# Fitting a nanobody to an ABM domain

How does a binder cover a surface where oily side chains, charges and exposed backbone lie side by side? Burying the oily parts is favorable, but polar groups that lose their water need new partners. This site on an ABM domain-containing protein from Streptomycetaceae poses that problem.

Target sequence: MIVRVWEAPVVPGLMGEFCAMMAADVVPPIRQVDGCLGAELLCSTDPQEPRVLLVSRWRDEAALRGYAGPMWRVRPVWAEQELRYLLRAPRVSHFTPQG

Starting nanobody: QVQLVETGGGLVQPGGSLRLSCTASGFTFIDAAMNWVRQAPGKGLEWLSGITGRRGFIYYADSVKGRFTISRDNAKNTLYLQMNSLQPDDTAVYFCAKERSGGFFGGGGFNSFDYWGQGTQVTVSS

The two are predicted to dock like this:
Amino acid sequence: MIVRVWEAPVVPGLMGEFCAMMAADVVPPIRQVDGCLGAELLCSTDPQEPRVLLVSRWRDEAALRGYAGPMWRVRPVWAEQELRYLLRAPRVSHFTPQG
Amino acid sequence: QVQLVETGGGLVQPGGSLRLSCTASGFTFIDAAMNWVRQAPGKGLEWLSGITGRRGFIYYADSVKGRFTISRDNAKNTLYLQMNSLQPDDTAVYFCAKERSGGFFGGGGFNSFDYWGQGTQVTVSS
């Protein structure tokens, strides 16, 4: 199992709108991708550092590569309408659960 | 009609530099994410770098990070790739590719690139 963390700082004042859009339009389709074991949007509580994590869990590398493409290790999956909410570029990182 | 035309390829010595250009037409350039991809002789496609539309966020493959710089001039509808410290392994045909607009979901691979240029040859030799 591979855990993918998509992380981005959000433009101040847009956190509520962004989280609502992500929860409604972005997270549900990810959960439907073959090999996705779950996806969860985490929104920061500190109003001085508005940022989100989109945490998704994948059966294996093949499933994750099917979703994110051959560049999955470094390239986020994005759409332009998401990026207008972001203060800086999103980053992706990958983990294996250890308990 | 969407057109992408790469220029600036050529023969260069190891350690040299080259700047590729990609002139775009037929779509609203500033709104499109743009990418550079290469294909070495006998190899598959390798994504090198991408830049988003209006926000201009930039991403690099590990193989070129620190050596290559992507940029865009939205007034001239032109995408650039500055390539420094070139080595023989950088020998390839270099393509500019437009990313499909819309759809977050399922657009992470080369399938998300809806238009490609014809490519420009870069040869790093002797």

All structures and outcomes here are computed, not measured. Numbering is sequential along each chain, rather than by an antibody scheme. Edits are always to the binder, whose binding loops are CDR1, CDR2 and CDR3. Each variant is made from and compared with the current lead, initially the starting nanobody.

## The CDR2 turn and the CDR3 tip

What follows from changing glycine 53 to lysine, phenylalanine 104 to glycine and phenylalanine 105 to isoleucine? Gly53's backbone hydrogen-bonds to target Glu80, Phe104 rests against target Val26, Ile30 and Glu82, and Phe105 has no steady partner.

Prediction: Predicted affinity falls sharply, and no reliable pose emerges. Crowding at 53 or losing the ring at 104 could be responsible.

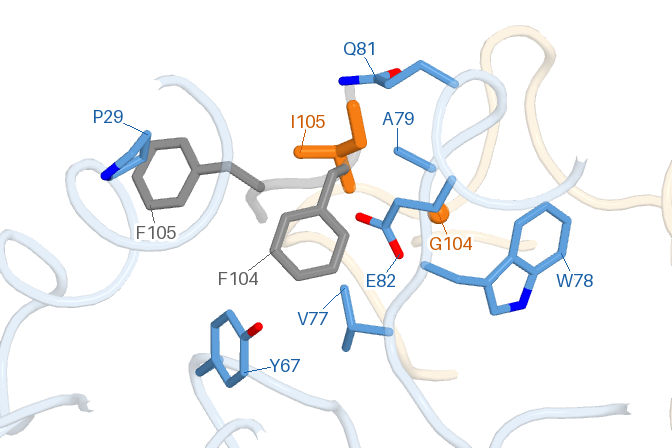
Phenylalanine 105 to isoleucine and phenylalanine 104 to glycine near target Trp78 and Glu82, with old side chains gray, new ones orange and target residues blue. Throughout, dashed lines are the polar contacts of just the one model drawn; the discussion ignores those that don't recur across predictions.

What about glycine 53 to histidine with glycine 109 to arginine? Gly53 bonds to target Glu80, while Gly109 grazes target Ala68, Gly69 and Pro70.

Prediction: This variant comes out far behind in the prediction and cannot be placed confidently. Either site may lack room for a large side chain.

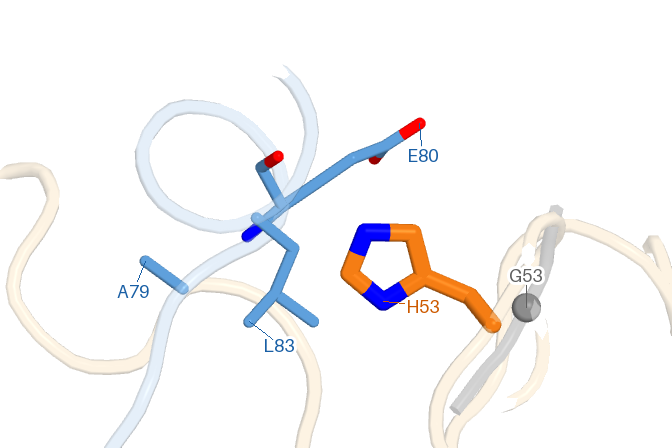
Glycine 53 to histidine beside target Ala79, Glu80 and Leu83.

How do phenylalanine 57 to tryptophan and asparagine 111 to glutamate fare? Phe57 lies against target Leu83, Arg88, Ala89 and Pro90; Asn111 makes no lasting contact.

Prediction: Predicted affinity increases, and this becomes the current lead. Trp57 keeps those partners and adds target Leu86, although binder Arg55 stops packing against target Leu83. Since Glu111 finds no steady partner, the broader ring is the likelier cause.

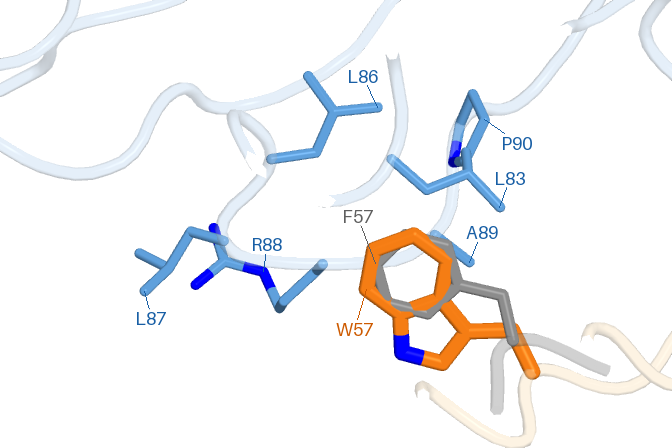
Phenylalanine 57 to tryptophan among target Leu83, Leu86 and Pro90.

What comes of glycine 102 to glutamate and phenylalanine 105 to serine? Gly102 brushes target Gln81, and Phe105 now sits against target Ile30 and Val77.

Prediction: The modelled interface improves, and both edits carry forward. The new residues touch the target only lightly, but binder Phe104 gains target Met21 and Asp25, and binder Phe113 gains target Met71. Perhaps CDR3 settles better without one bulky ring.

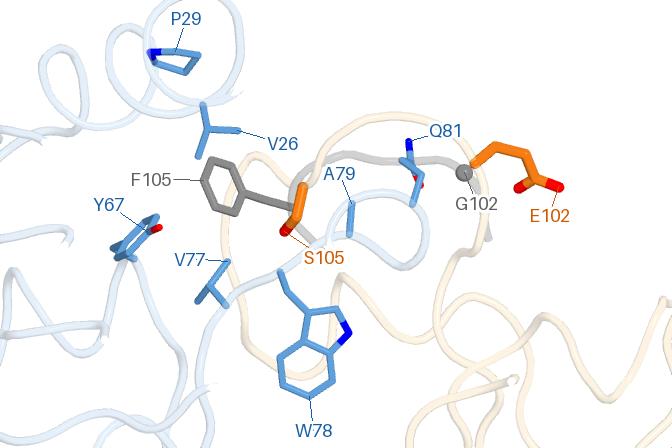
Phenylalanine 105 to serine and glycine 102 to glutamate near target Val77, Trp78 and Gln81.

## The glycine-rich stretch of CDR3, with CDR2 alongside

What if glycine 53 goes to arginine, glycine 108 to valine and phenylalanine 110 to glutamine? The glycines' backbones bond to target Glu80 and Tyr67 respectively, and Phe110 covers target Pro70 and Met71.

Prediction: These edits are expected to reduce affinity greatly. No dependable pose remains, as with the earlier replacements of Gly53, though the CDR3 edits may contribute.

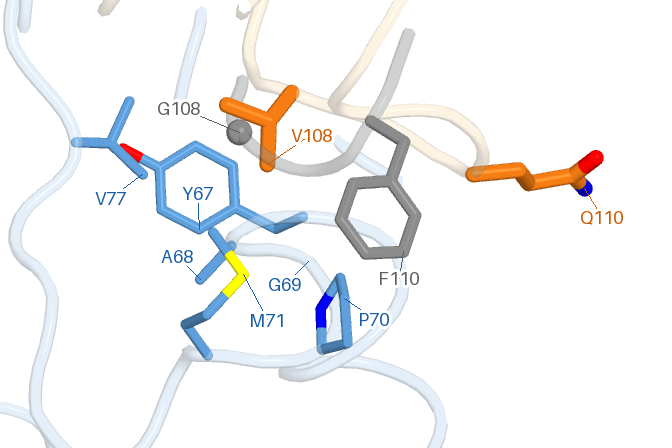
Glycine 108 to valine and phenylalanine 110 to glutamine near target Tyr67, Pro70 and Met71.

How does the binder take arginine 54 to serine and glycine 109 to asparagine? Arg54 skims target Glu80, and Gly109 skims target Ala68 through Pro70.

Prediction: The modelled interface deteriorates markedly. Asn109 bonds to target Gly66's backbone and binder Asn35 to target Arg75. However, binder Trp47 loses target Val74, and binder Phe104 loses target Met21 and Glu82. The new bonds may not repay the lost packing.

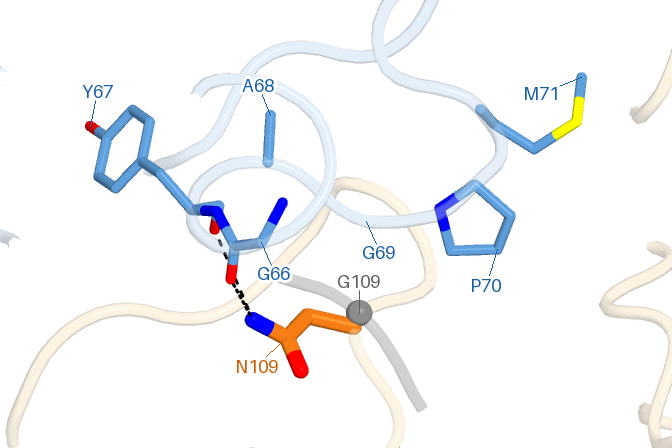
Glycine 109 to asparagine beside target Gly66 and Pro70.

What results from tryptophan 57 to phenylalanine, serine 105 to phenylalanine and glutamate 111 to glycine? Trp57 covers the target patch around Leu86, Ser105 grazes target Val77 through Ala79, and Glu111 lacks a steady contact.

Prediction: Predicted affinity decreases steeply. Phe105 meets target Trp78, but Phe57 misses target Leu86, and binder Phe104 and Phe110 shed contacts. Largely undoing the earlier gains probably explains it.

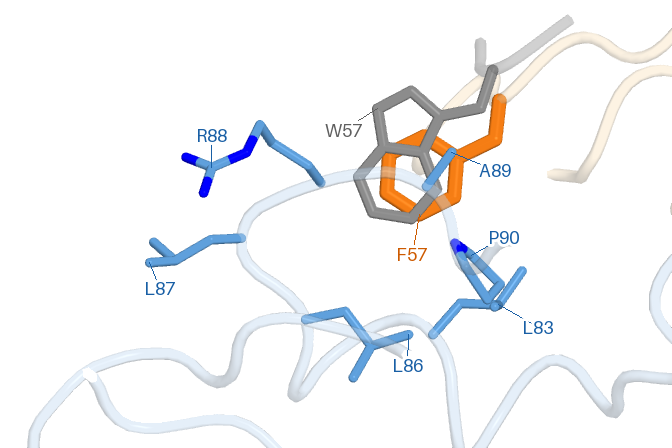
Tryptophan 57 to phenylalanine near target Leu83, Leu86 and Pro90.

Where do phenylalanine 104 to leucine, glycine 107 to valine and phenylalanine 110 to proline lead? Phe104 contacts target Met21, Asp25, Val26 and Glu82, Gly107 brushes target Tyr67 and Val77, and Phe110 covers target Pro70 and Met71.

Prediction: The variant comes out behind in the prediction. Leu104 meets target Asp25 and Gln81, Pro110 meets target Gly66, and binder Gly108 loses its bond to target Tyr67. New bonds from binder Ser105 apparently cannot make up for the missing rings.

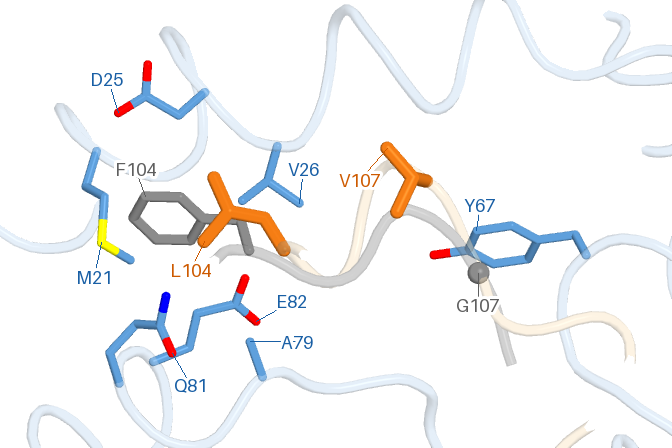
Phenylalanine 104 to leucine and glycine 107 to valine near target Asp25, Tyr67 and Gln81.

## The CDR2 face and the CDR1 edge

What happens with aspartate 31 to glutamate, threonine 52 to aspartate and glycine 53 to phenylalanine? Asp31 grazes target Glu80, Gly53 bonds to it, and Thr52 leans on target Trp78 and Leu83.

Prediction: Predicted affinity falls heavily, leaving no trustworthy pose. Bulk at 53 and added negative charge near target Glu80 are both plausible causes.

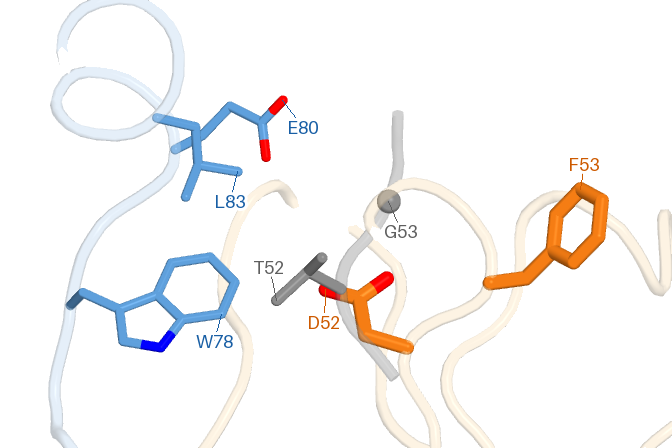
Threonine 52 to aspartate and glycine 53 to phenylalanine beside target Trp78, Glu80 and Leu83.

What of tryptophan 57 to tyrosine, tyrosine 59 to phenylalanine and phenylalanine 104 to histidine? Trp57 covers the target's Leu86 patch and Phe104 its Val26 patch. Tyr59 touches target Pro76 and Trp78 and bonds to target Pro90's backbone.

Prediction: The modelled interface deteriorates badly. Tyr57 trades packing on target Leu86 for a bond to its backbone, Phe59 lacks the hydroxyl that bonded to target Pro90, and His104 makes only glancing contact. Aromatic rings seem not to be interchangeable here.

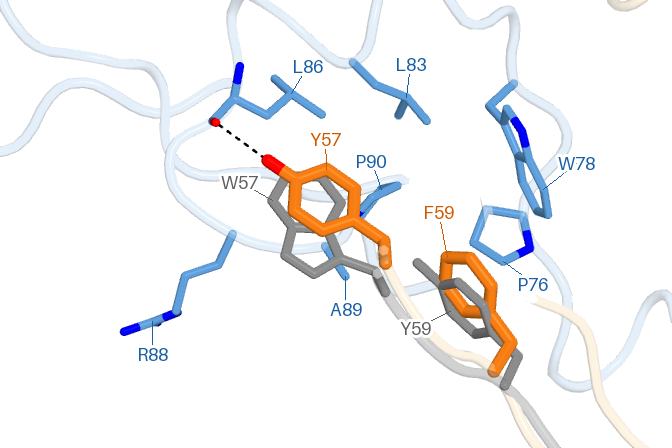
Tryptophan 57 to tyrosine and tyrosine 59 to phenylalanine near target Trp78, Leu86 and Pro90.

How do threonine 52 to serine and arginine 54 to serine compare? Thr52 meets target Trp78 and Leu83, while Arg54 just reaches target Glu80.

Prediction: The pair is expected to reduce affinity. Ser52 retains only target Trp78, and binder Phe110 loses target Met71. Thinner packing may be the cost, though neither edit is isolated.

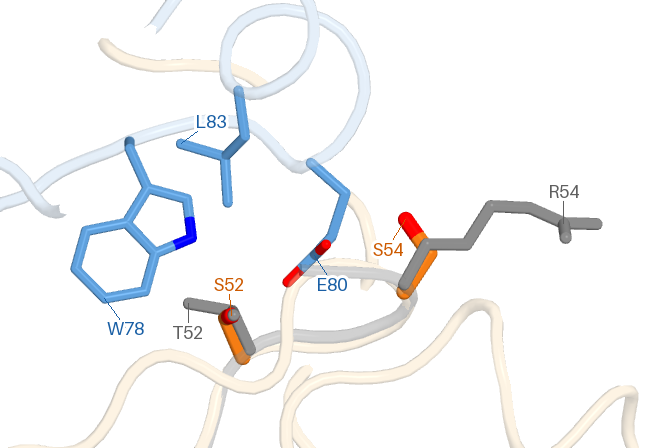
Threonine 52 to serine and arginine 54 to serine near target Trp78, Glu80 and Leu83.

What do aspartate 31 to proline and alanine 32 to glycine do? Both original CDR1 residues lightly touch target Glu80.

Prediction: Predicted affinity decreases greatly. Pro31 still grazes target Glu80, Gly32 no longer does, and binder Phe113 loses target Met71. These small changes do not explain so large a drop.

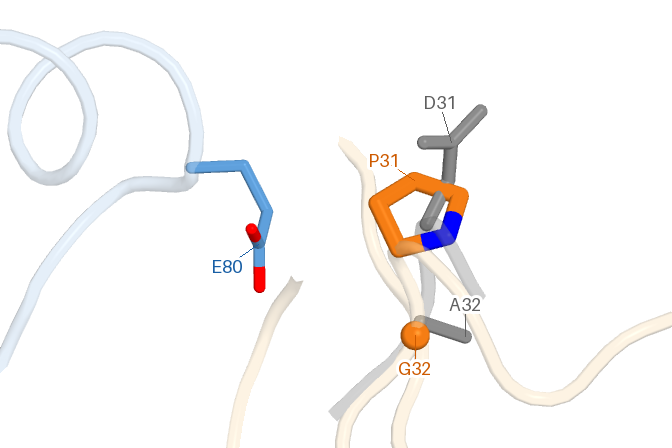
Aspartate 31 to proline and alanine 32 to glycine beside target Glu80.

And tyrosine 59 to isoleucine, phenylalanine 104 to isoleucine and phenylalanine 113 to valine? Tyr59 bonds to target Pro90, Phe104 covers the target's Val26 patch, and Phe113 rests on target Met71 and Arg75.

Prediction: The variant lands far behind in the prediction, with a shifted pose. Ile59 keeps its packing but lacks the bond, Ile104 only brushes target Asp25, and Val113 has no steady contact. The smaller, branched side chains probably lack the reach of the rings.

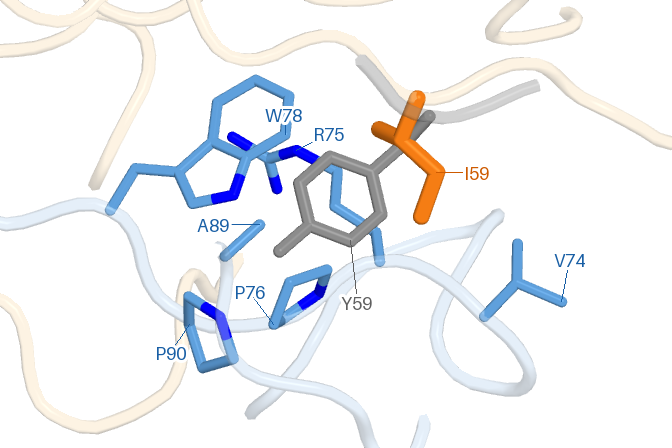
Tyrosine 59 to isoleucine near target Pro76, Trp78 and Pro90.

## Around target Arg75 and Trp78

What is the effect of phenylalanine 29 to isoleucine, threonine 52 to serine and glycine 109 to asparagine? Phe29 in CDR1 has no steady target partner, Thr52 meets target Trp78 and Leu83, and Gly109 skims target Ala68 through Pro70.

Prediction: Predicted affinity rises, making this the current lead. The edited residues gain no contacts, but the pose shifts. Binder Asn35 bonds to target Arg75, binder Trp57 and Phe104 settle against target Trp78, and binder Gly53 releases target Glu80. Ser52 and Asn109 each appear in earlier losing variants, so the gain may depend on Ile29, on the combination, or on keeping binder Arg54.

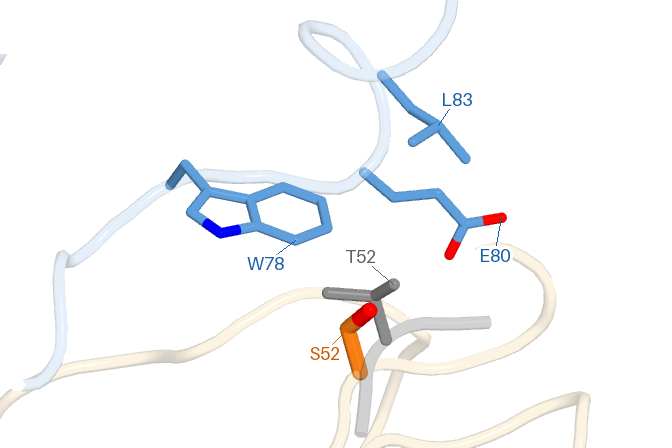
Threonine 52 to serine beside target Trp78, Glu80 and Leu83.

How about asparagine 35 to tyrosine, tryptophan 57 to tyrosine and phenylalanine 104 to glutamate? Asn35 bonds to target Arg75, and Trp57 spans target Trp78 and the Leu86 patch. Phe104 lies against target Arg75 and Trp78, pairing backbones with the latter.

Prediction: A large reduction in affinity is expected, and the pose becomes uncertain. The edits probably disrupt the hold on target Arg75 and Trp78 together.

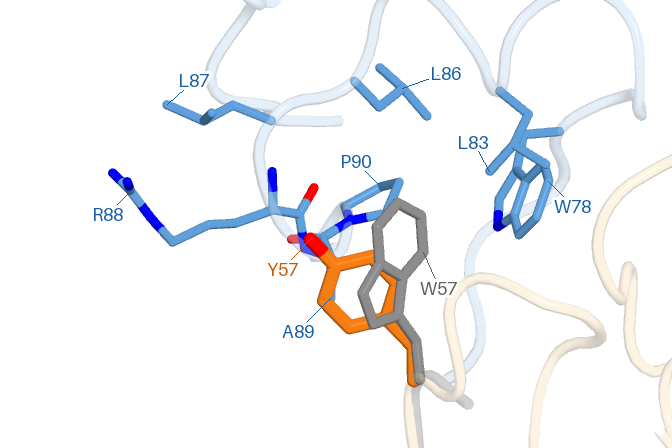
Tryptophan 57 to tyrosine near target Trp78 and Leu86, with the variant laid onto the earlier design's pose.

What follows from glutamate 102 to glycine, phenylalanine 104 to isoleucine and asparagine 109 to glycine? Glu102 presses against the like-charged target Glu80, Phe104 contacts target Arg75 and Trp78, and Asn109 grazes target Pro70.

Prediction: The modelled interface deteriorates severely. The pose shifts toward its earlier contacts, with Ile104 on target Asp25 and Val26; binder Asn35 loses target Arg75, and binder Trp57 loses target Trp78. Any relief from charge repulsion seems outweighed.

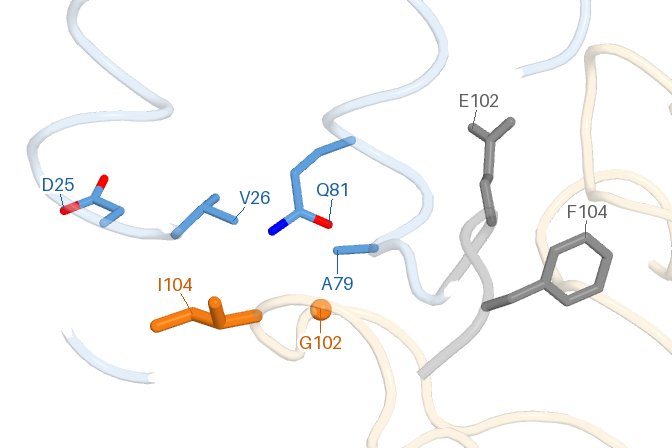
Phenylalanine 104 to isoleucine and glutamate 102 to glycine near target Asp25, Val26 and Gln81, with the old binder laid onto the new pose.

What happens on changing arginine 54 to asparagine and glycine 103 to tyrosine? Arg54 now has no steady target contact, and Gly103 brushes target Trp78.

Prediction: Predicted affinity falls steeply, with no reliable pose. Tyr103 may crowd the interface, or Arg54 may matter in a way its contacts do not reveal.

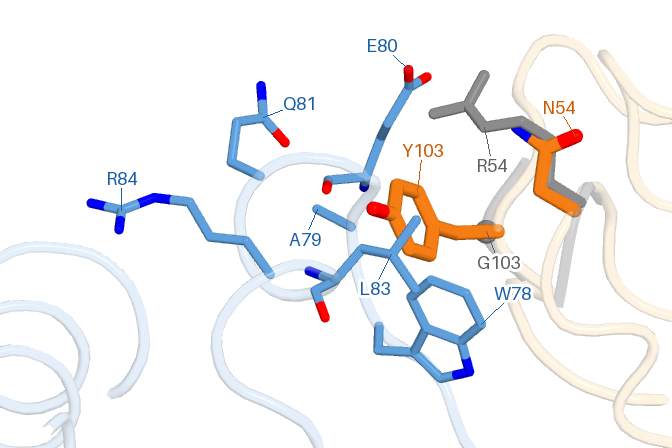
Glycine 103 to tyrosine and arginine 54 to asparagine near target Trp78 and Glu80, with the variant laid onto the earlier design's pose.

How do serine 52 to tryptophan, tryptophan 57 to leucine and tyrosine 59 to phenylalanine fare? Ser52 and Trp57 both touch target Trp78, while Tyr59 meets target Arg75 and Pro76 and bonds to target Pro90.

Prediction: This variant comes out far behind in the prediction, and its placement is uncertain. Crowding at 52, less surface at 57 and the missing hydroxyl at 59 could all contribute.

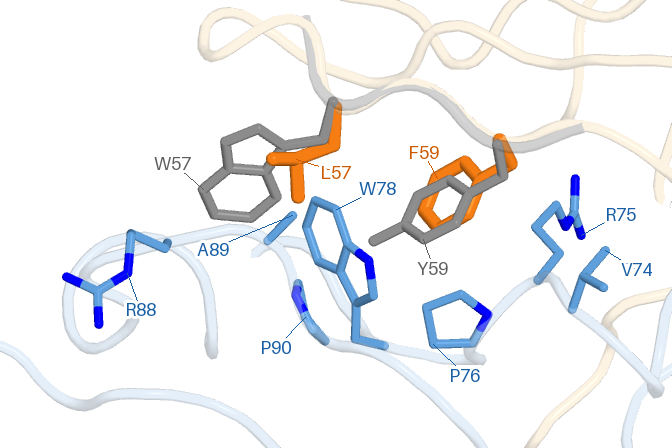
Tryptophan 57 to leucine and tyrosine 59 to phenylalanine near target Pro76, Trp78 and Pro90, with the variant laid onto the earlier design's pose.

## The whole interface

The best design overall carries Ile29, Ser52, Trp57, Glu102, Ser105, Asn109 and Glu111. It comes out far ahead of the start in the prediction, with a confidently modelled interface.

Final sequence: QVQLVETGGGLVQPGGSLRLSCTASGFTIIDAAMNWVRQAPGKGLEWLSGISGRRGWIYYADSVKGRFTISRDNAKNTLYLQMNSLQPDDTAVYFCAKERSEGFSGGGNFESFDYWGQGTQVTVSS

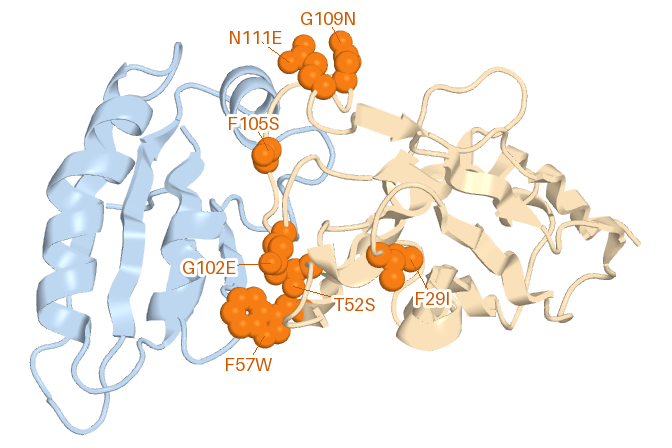
The final complex, with the target pale blue, the binder pale orange and side chains that differ from the start as orange spheres.

The predictions favor aromatic packing supported by well-placed polar groups. On the binder, that means tryptophan at 57 across target Trp78 and the Leu86 patch, and tyrosine at 59 bonding to target Pro90's backbone. Phenylalanine at 104 lies against target Arg75 and Trp78, while binder Trp47, Phe110 and Phe113 gather around target Met71. Target Arg75 takes a salt bridge from binder Glu99 and a hydrogen bond from binder Asn35, and binder Arg55 bonds to the backbone of target Leu86 and Leu87.

Because every variant combines edits, preferences at single positions remain inferences. The predictions favor small residues at binder positions 52 and 105, glycine at 53 and probably 103, and arginine at 54 despite its scant contact. They argue against adding bulk at 52 or 53, replacing Phe104, or giving up aromatic packing for an extra hydrogen bond.